Minibinder design against RNA polymerase subunit sigma-54, change by change

The target is RNA polymerase subunit sigma-54 from Rhodospirillales, and the sequence used may be one domain of it.

Target sequence: MTINLQFTCRDFPPPILAEDRIRERVERLERLYPRMISLYVVAEQVQRRHHKGTLYVFRLDASMPGKEIAVNRGHADKHAHEDFFVAMRDSFNALERSLKTFTEKQARDVKTRAARPQSAKGIIPL

Starting binder, the first baseline: SEEAREAKRIYEELDPEFRRAMAEAGMPSNNIAEIVDFAARNFGKEKAMKYLEAFEIVKDDLERQ

The predicted pose of the binder on its target:
């Protein structure tokens, strides 16, 4: 693992396998997005309004060259997020979707800029 | 109930020795993190990881229903 990974559970101890499982997910991200520089992972517990259980909310902040991509998987009111590992899985899946969208848009923007240097303003509505 | 079905499916993945250990500790649970932590503390990380993988599959299957 070559990126700078920081993982914090705010005000509660992480499950014993949390770091092992996060490392597995991060190694997958590195293979898919080798330009990723760093990843911040923060897990919090929140009390839901309509349930007695505690939800786990993950905040992920990935640094790419020239861009930061943030995922906040909170407040879905999803019963399954009473489980730490389910919440973590869903947050990493969301990050992967965001990274895919970002890299695909970046590829389109490079092609569009090469075809239309600086005269493209207003081209579509005309 | 859906919670009862989930609890049953999780319970079915546990071996009898592990079930007995949880019962003796007064710690019945259907929460994956709690079960896996108990497994790691009492039976080692290798067993805990196997349970975690099995339970993630169970949770994924139930979400698709």
């Amino acid at each position: 693992m070559t990126i700078n990974l920081q993982f914090t559970c705010r005000d509660f101890p992480p499950p014993i396998l949390a770091e092992d499982r996060i490392r597995e997910r991060v190694e997958r991200l590195e293979r898919l997005y080798p330009r990723m520089i760093s990843l911040y992972v923060v897990a919090e517990q929140v009390q839901r309004r309509h349930h007695k259980g505690t939800l786990y909310v993950f905040r992920l902040d990935a640094s790419m060259p020239g861009k930061e991509i943030a995922v906040n998987r909170g407040h879905a009111d999803k019963h399954a997020h009473e489980d730490f590992f389910v919440a973590m899985r869903d947050s990493f899946n969301a990050l992967e979707r965001s990274l895919k969208t970002f890299t695909e848009k970046q590829a389109r923007d490079v092609k569009t800029r090469a075809a239309r240097p600086q005269s493209a303003k207003g081209i579509i509505p005309l | 109930s859906e919670e009862a079905r989930e609890a049953k499916r999780i319970y079915e993945e546990l071996d009898p020795e592990f079930r007995r250990a949880m019962a003796e500790a007064g710690m019945p649970s259907n929460n994956i993190a709690e079960i896996v932590d108990f497994a790691a503390r009492n039976f080692g990380k290798e067993k805990a990881m196997k349970y975690l993988e099995a339970f993630e599959i169970v949770k994924d299957d139930l979400e698709r229903q």

Every structure and every binding outcome described here was computed by a structure prediction model; none was measured in an assay.

The first design carried L52W, a change in helix 3 of the binder. Should the binder carry it, its affinity for the target was predicted to fall sharply. In the baseline, Leu52 packed against the target's Arg21 and Phe85. With Trp52 the model settled on no trustworthy placement, so there were no new contacts to compare. Tryptophan is much larger than leucine, and the space may not have admitted it. The starting binder remained the baseline.

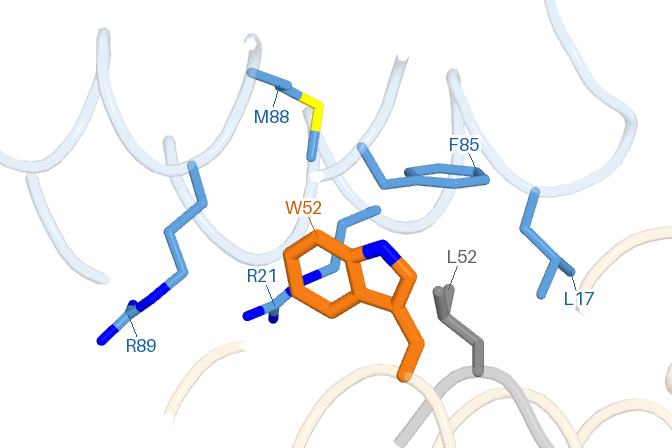
Close-up of L52W, with the old side chain in gray, the new one in orange and target residues, including Arg21 and Phe85, in blue. Only one of the repeated predictions is pictured each time, with dashes for its possible hydrogen bonds; the discussion ignores those that don't recur across predictions.

The next design carried K59L, further along helix 3. As for K59L, the binder was predicted to end up binding better. Lys59 had rested on the target's Val86; Leu59 instead packed on the target's Arg89 and made a backbone hydrogen bond to it. Elsewhere, the binder's Asp60 gained a salt bridge with Arg89, Ala33 a backbone hydrogen bond to the target's Asp83, and Lys45 packing on the target's Ile16. Removing a positive charge from the neighborhood of Arg89 may have helped. K59L was carried forward into the new baseline.

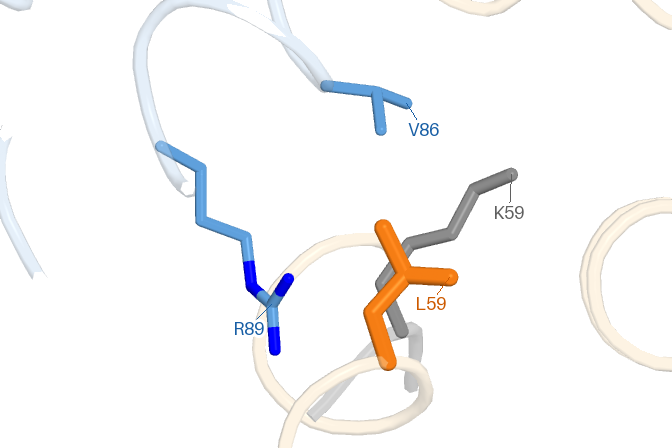
Close-up of K59L, the old binder laid onto the new pose, with the target's Val86 and Arg89.

E53R came next, also in helix 3. Variant E53R, scored against the target, gave a predicted gain in affinity. Glu53 had sat close to the target's Glu24, like charge facing like. Arg53 formed a salt bridge with Glu24, at the price of lying near the target's positive Arg21. Replacing a repulsion with an attraction probably outweighed that cost. E53R joined K59L in the baseline.

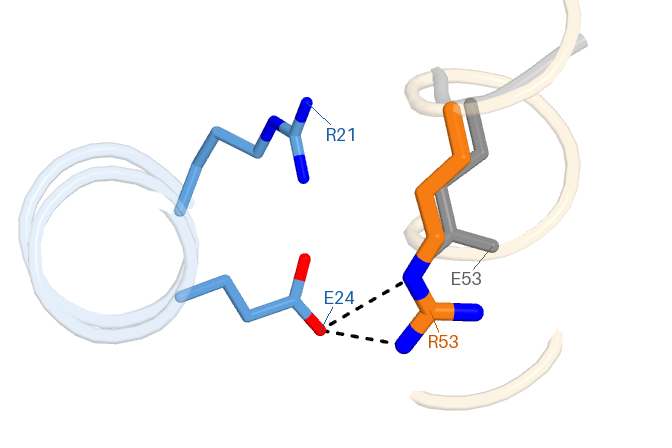
Close-up of E53R, with the target's Arg21 and Glu24.

N31H altered the loop just before helix 2. Bearing the N31H substitution, the binder was predicted to bind the target less strongly. The Asn31 side chain had hydrogen-bonded to the backbone of the target's Glu82 and packed on Asp83. His31 lost that bond and kept only a slight touch on Asp83. Nearby, the binder's Ile32 lost its packing on Asp83 and Phe85, and Val36 its packing on Phe85. This wider loss of nonpolar contact may explain the drop. The baseline was unchanged.

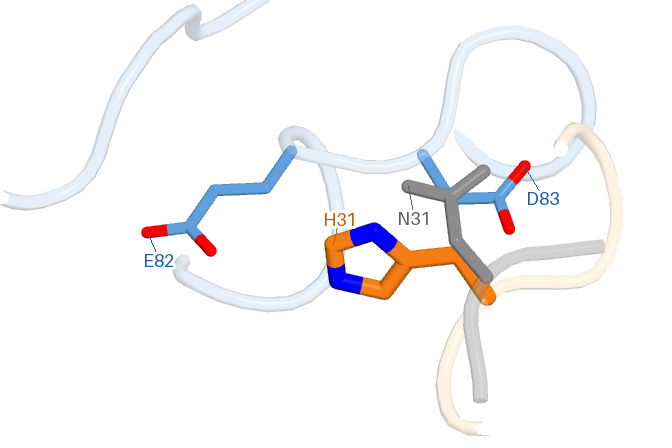
Close-up of N31H, with the target's Glu82 and Asp83.

E56Y put an aromatic residue into helix 3. Should the binder carry E56Y, its affinity was predicted to fall by a large margin. Glu56 had made a salt bridge with the target's Arg21 and packed on Arg89. Tyr56 packed on Arg21, Phe85 and Arg89, and its side chain hydrogen-bonded to the backbone of Phe85, yet the salt bridge was gone. So were Val36's packing on Phe85 and Asp37's contacts with the target's Pro15 and the backbone of Ile16. Losing a negative charge among arginines is a likely part of the cause. The baseline stood.

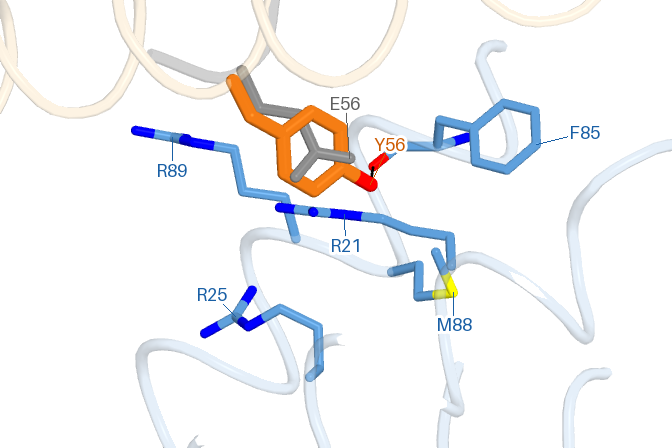
Close-up of E56Y, with the target's Arg21, Arg25, Phe85, Met88 and Arg89.

E63F lay near the end of helix 3. As for E63F, the binder was predicted to end up binding worse. Glu63 had formed a salt bridge with the target's Arg89, while also lying near the like-charged Asp90. Phe63 escaped that repulsion but made only faint contact with Arg89. A bulky, uncharged ring may simply suit this charged edge poorly. The change was dropped.

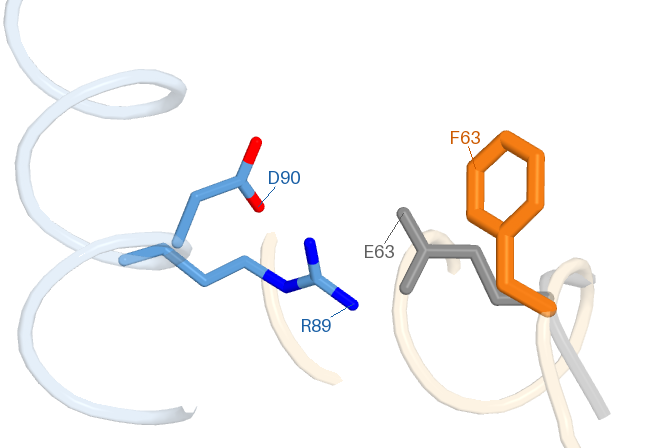
Close-up of E63F, with the target's Arg89 and Asp90.

N31P returned to the loop. Variant N31P, scored against the target, gave a predicted loss in affinity. Proline's side chain cannot hydrogen-bond, so the link to the backbone of Glu82 disappeared, and only a light touch on Asp83 remained. Ile32 again lost its packing on the target's Phe85, as it had with His31, and that shared loss may have contributed. Asn31 stayed in the baseline.

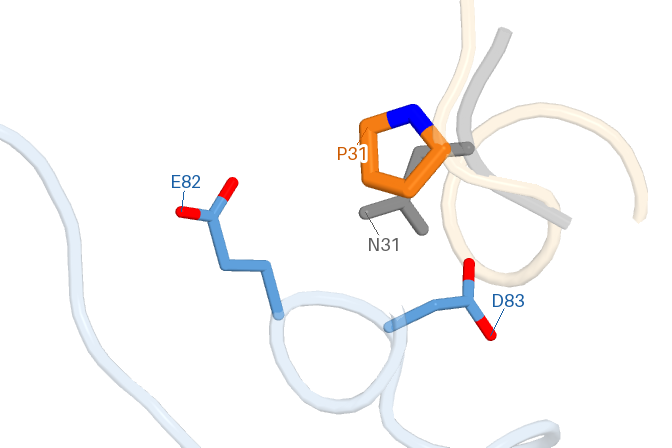
Close-up of N31P, with the target's Glu82 and Asp83.

E63Y tried the other common aromatic ring at position 63. Bearing the E63Y substitution, the binder was predicted to bind the target less strongly. As with phenylalanine, the salt bridge to Arg89 was lost and little contact replaced it. Tyrosine's hydroxyl adds polarity but no negative charge, and it apparently did not make up for the bulk of the ring. Glu63 was retained.

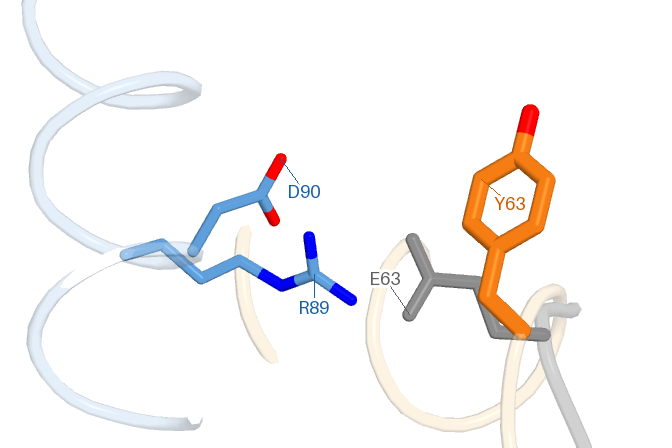
Close-up of E63Y, with the target's Arg89 and Asp90.

P16R changed helix 1, away from the interface. Should the binder carry P16R, its affinity for the target was predicted to rise by a large margin. Neither Pro16 nor Arg16 held any steady contact with the target. Elsewhere, the binder's Phe55 gained packing on the target's Val86, but Ile32 lost its packing on Phe85, and Lys45 lost both its packing on Ile16 and its salt bridge with the target's Asp20. These contacts do not explain so large a gain; an indirect effect on the binder itself is possible. P16R was added to K59L and E53R in the baseline.

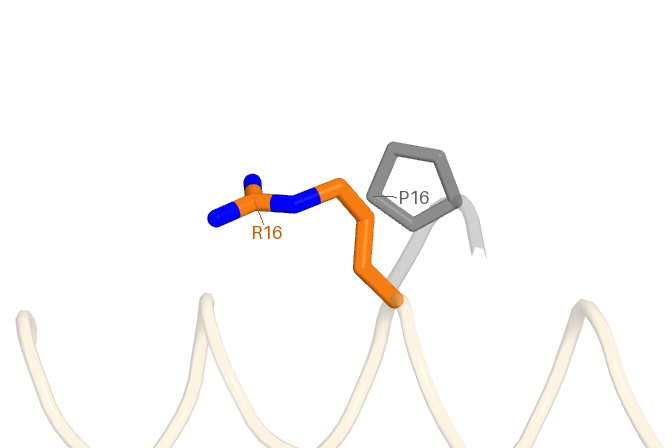
Close-up of P16R, the old binder laid onto the new pose, with no target residue close enough to be drawn.

R53K exchanged one positive side chain for another. As for R53K, the binder was predicted to end up binding about as well as before. Lys53 kept the salt bridge with the target's Glu24, and it still lay near Arg21, now packing on it. Glu56 lost a salt bridge with the target's Arg25. The shared positive charge probably accounts for the similar result. Arg53 was kept.

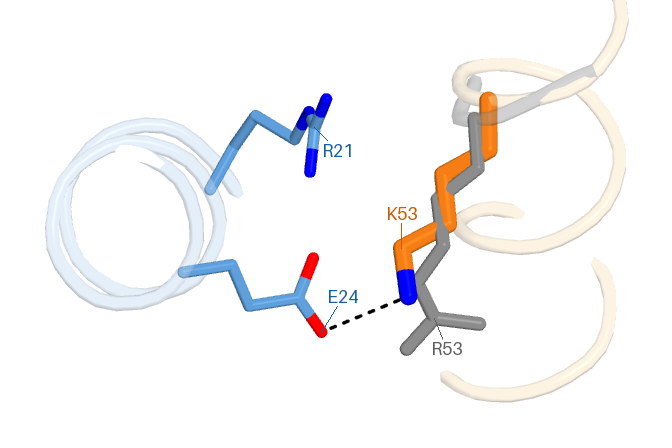
Close-up of R53K, with the target's Arg21 and Glu24.

E56D shortened an acidic side chain. Variant E56D, scored against the target, gave essentially no predicted change in affinity. In this baseline Glu56 bridged both Arg21 and Arg25 of the target; Asp56 held only Arg21, while still packing on Arg89. The negative charge survived, which may be why this swap was tolerated when tyrosine was not. The baseline kept Glu56.

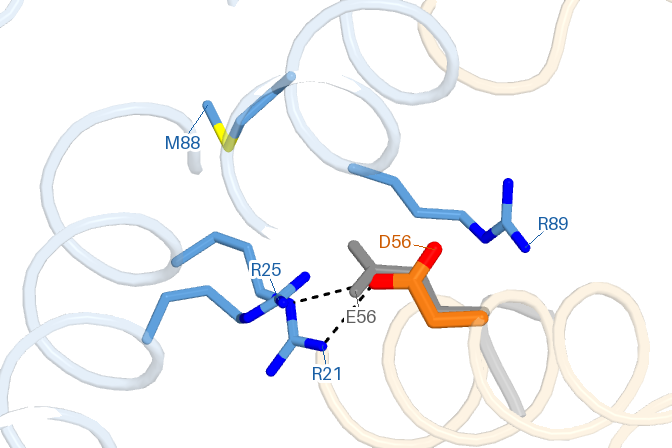
Close-up of E56D, with the target's Arg21, Arg25, Met88 and Arg89.

E63D made the same shortening at position 63. Bearing the E63D substitution, the binder was predicted to bind with nearly unchanged strength. Asp63 preserved the salt bridge with the target's Arg89 and no longer crowded Asp90, and Leu59 gained a backbone hydrogen bond to Arg89. Keeping the acid probably kept most of what mattered here. Glu63 remained.

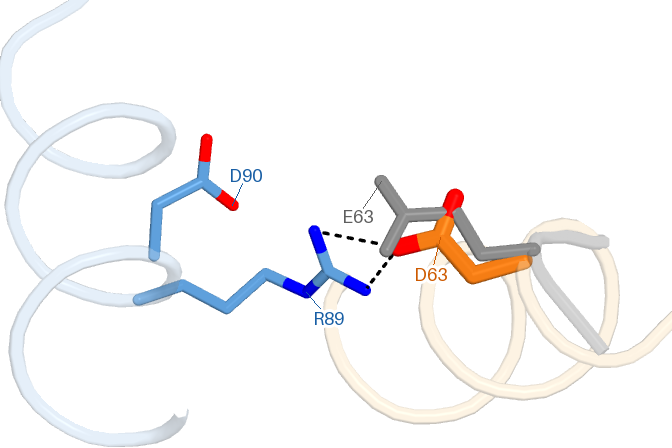
Close-up of E63D, with the target's Arg89 and Asp90.

D37E lengthened an acidic side chain in helix 2. Should the binder carry D37E, its affinity was predicted to hold roughly steady. Asp37 had packed on the target's Pro15 and Ile16 and hydrogen-bonded through its side chain to the backbone of Ile16. Glu37 only packed on Ile16. Arg41 lost its packing on Ile16, while Ile32 gained packing on Phe85, so losses and gains may have offset each other. Asp37 was kept.

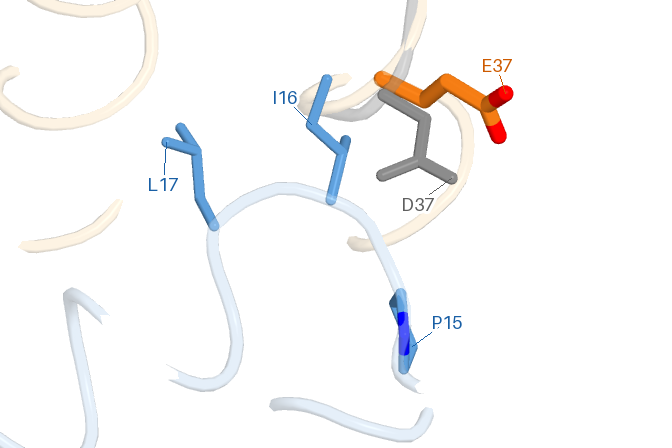
Close-up of D37E, with the target's Pro15, Ile16 and Leu17.

K45F placed a ring in helix 3. As for K45F, the binder was predicted to end up binding about as well as before. Lys45 had packed on the target's Leu17; Phe45 covered both Ile16 and Leu17, and Ile32 gained packing on Phe85. Against this, Asp37 lost its contact with Pro15 and its hydrogen bond to the backbone of Ile16. The added nonpolar contact may have been cancelled by those losses. Lys45 stayed.

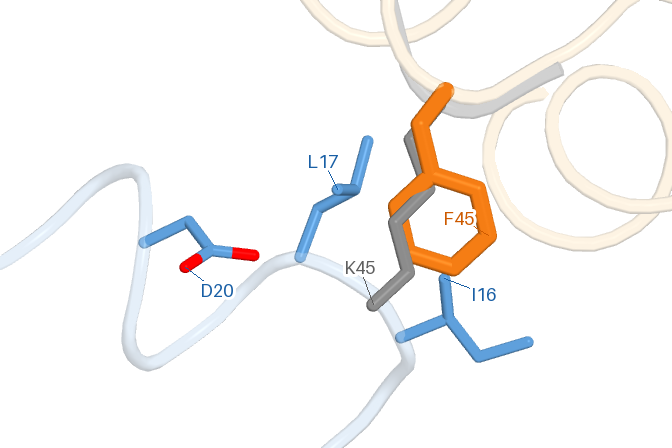
Close-up of K45F, with the target's Ile16, Leu17 and Asp20.

N31H was then tried again, now on the baseline containing P16R. Variant N31H, scored against the target, gave little or no predicted change in affinity. His31 again lost the hydrogen bond to the backbone of Glu82, but this time it packed on Glu82, and Ile32 lost only its packing on Asp83. The smaller disturbance may explain the milder result. Asn31 was retained.

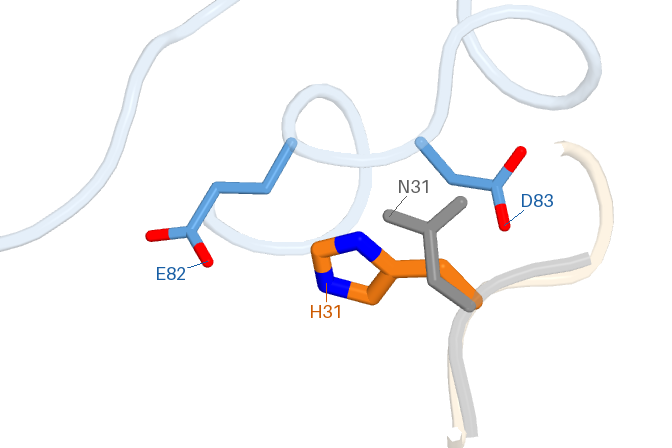
Close-up of N31H on the later baseline, with the target's Glu82 and Asp83.

E63M offered a flexible, uncharged side chain. Bearing the E63M substitution, the binder was predicted to bind with about the same strength. Met63 lost the salt bridge and hardly met Arg89, and Glu56 lost its packing on Arg89. The salt bridge at position 63 therefore seems dispensable in this baseline, though the contacts do not show what compensated. Glu63 remained.

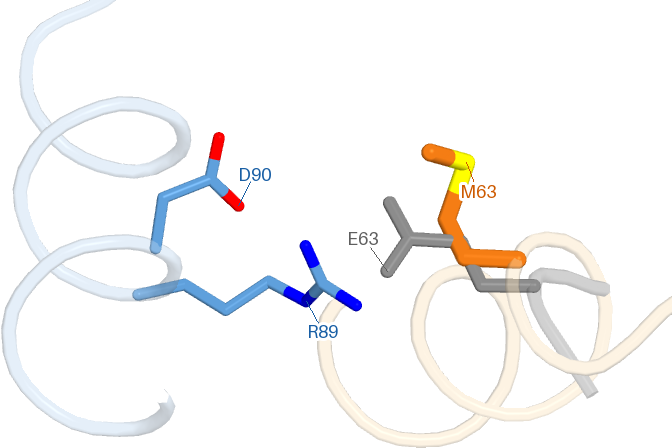
Close-up of E63M, with the target's Arg89 and Asp90.

D37Q removed the charge at position 37. Should the binder carry D37Q, its affinity was predicted to stay about level. Gln37 behaved like Glu37: it packed on Ile16 but lost Pro15 and the hydrogen bond to the backbone, while Ile32 gained Phe85 and Arg41 lost Ile16. Charge at this position appears to matter little. The baseline was not altered.

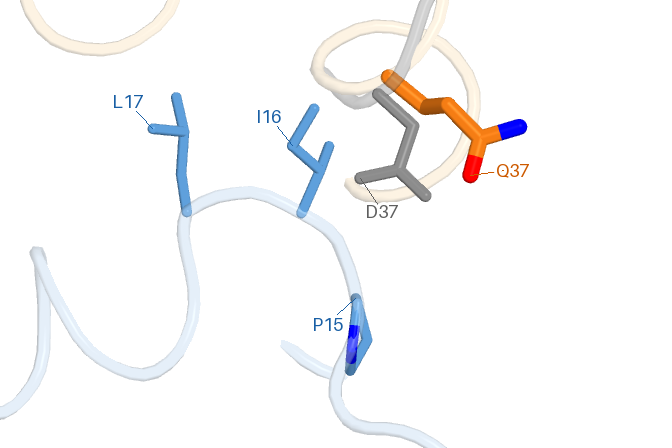
Close-up of D37Q, with the target's Pro15, Ile16 and Leu17.

The best design overall was the one carrying K59L + E53R + P16R, predicted to bind far more strongly than the starting binder.

Final binder: SEEAREAKRIYEELDREFRRAMAEAGMPSNNIAEIVDFAARNFGKEKAMKYLRAFEIVLDDLERQ

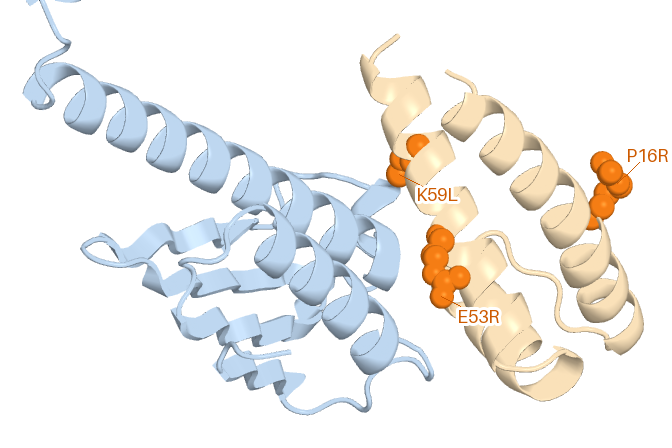
The whole final complex, target in pale blue and binder in pale orange, with the side chains that differ from the start as orange spheres.

For this target, the predictions favor a binder whose helix 3 answers charge with charge. Position 53 wants a positive side chain, arginine or lysine, facing Glu24; position 56 wants an acid, glutamate or aspartate, among the target's arginines, and tyrosine should be avoided there. Position 59 favored leucine over lysine beside Arg89. Position 52 is best left as leucine against Arg21 and Phe85, since tryptophan fared badly. At position 63 an acid is a sound choice and methionine was tolerated; phenylalanine and tyrosine did worse, though only on an earlier baseline. In the loop, Asn31 is the safe choice, with proline unfavorable and histidine dependent on the rest of the binder. Positions 37 and 45 accepted every change tried. Ile32, Ala33, Val36 and Met49 supply much of the remaining, largely nonpolar contact, but were never varied. Finally, arginine at position 16 is worth keeping, though its large predicted benefit has no explanation in the contacts.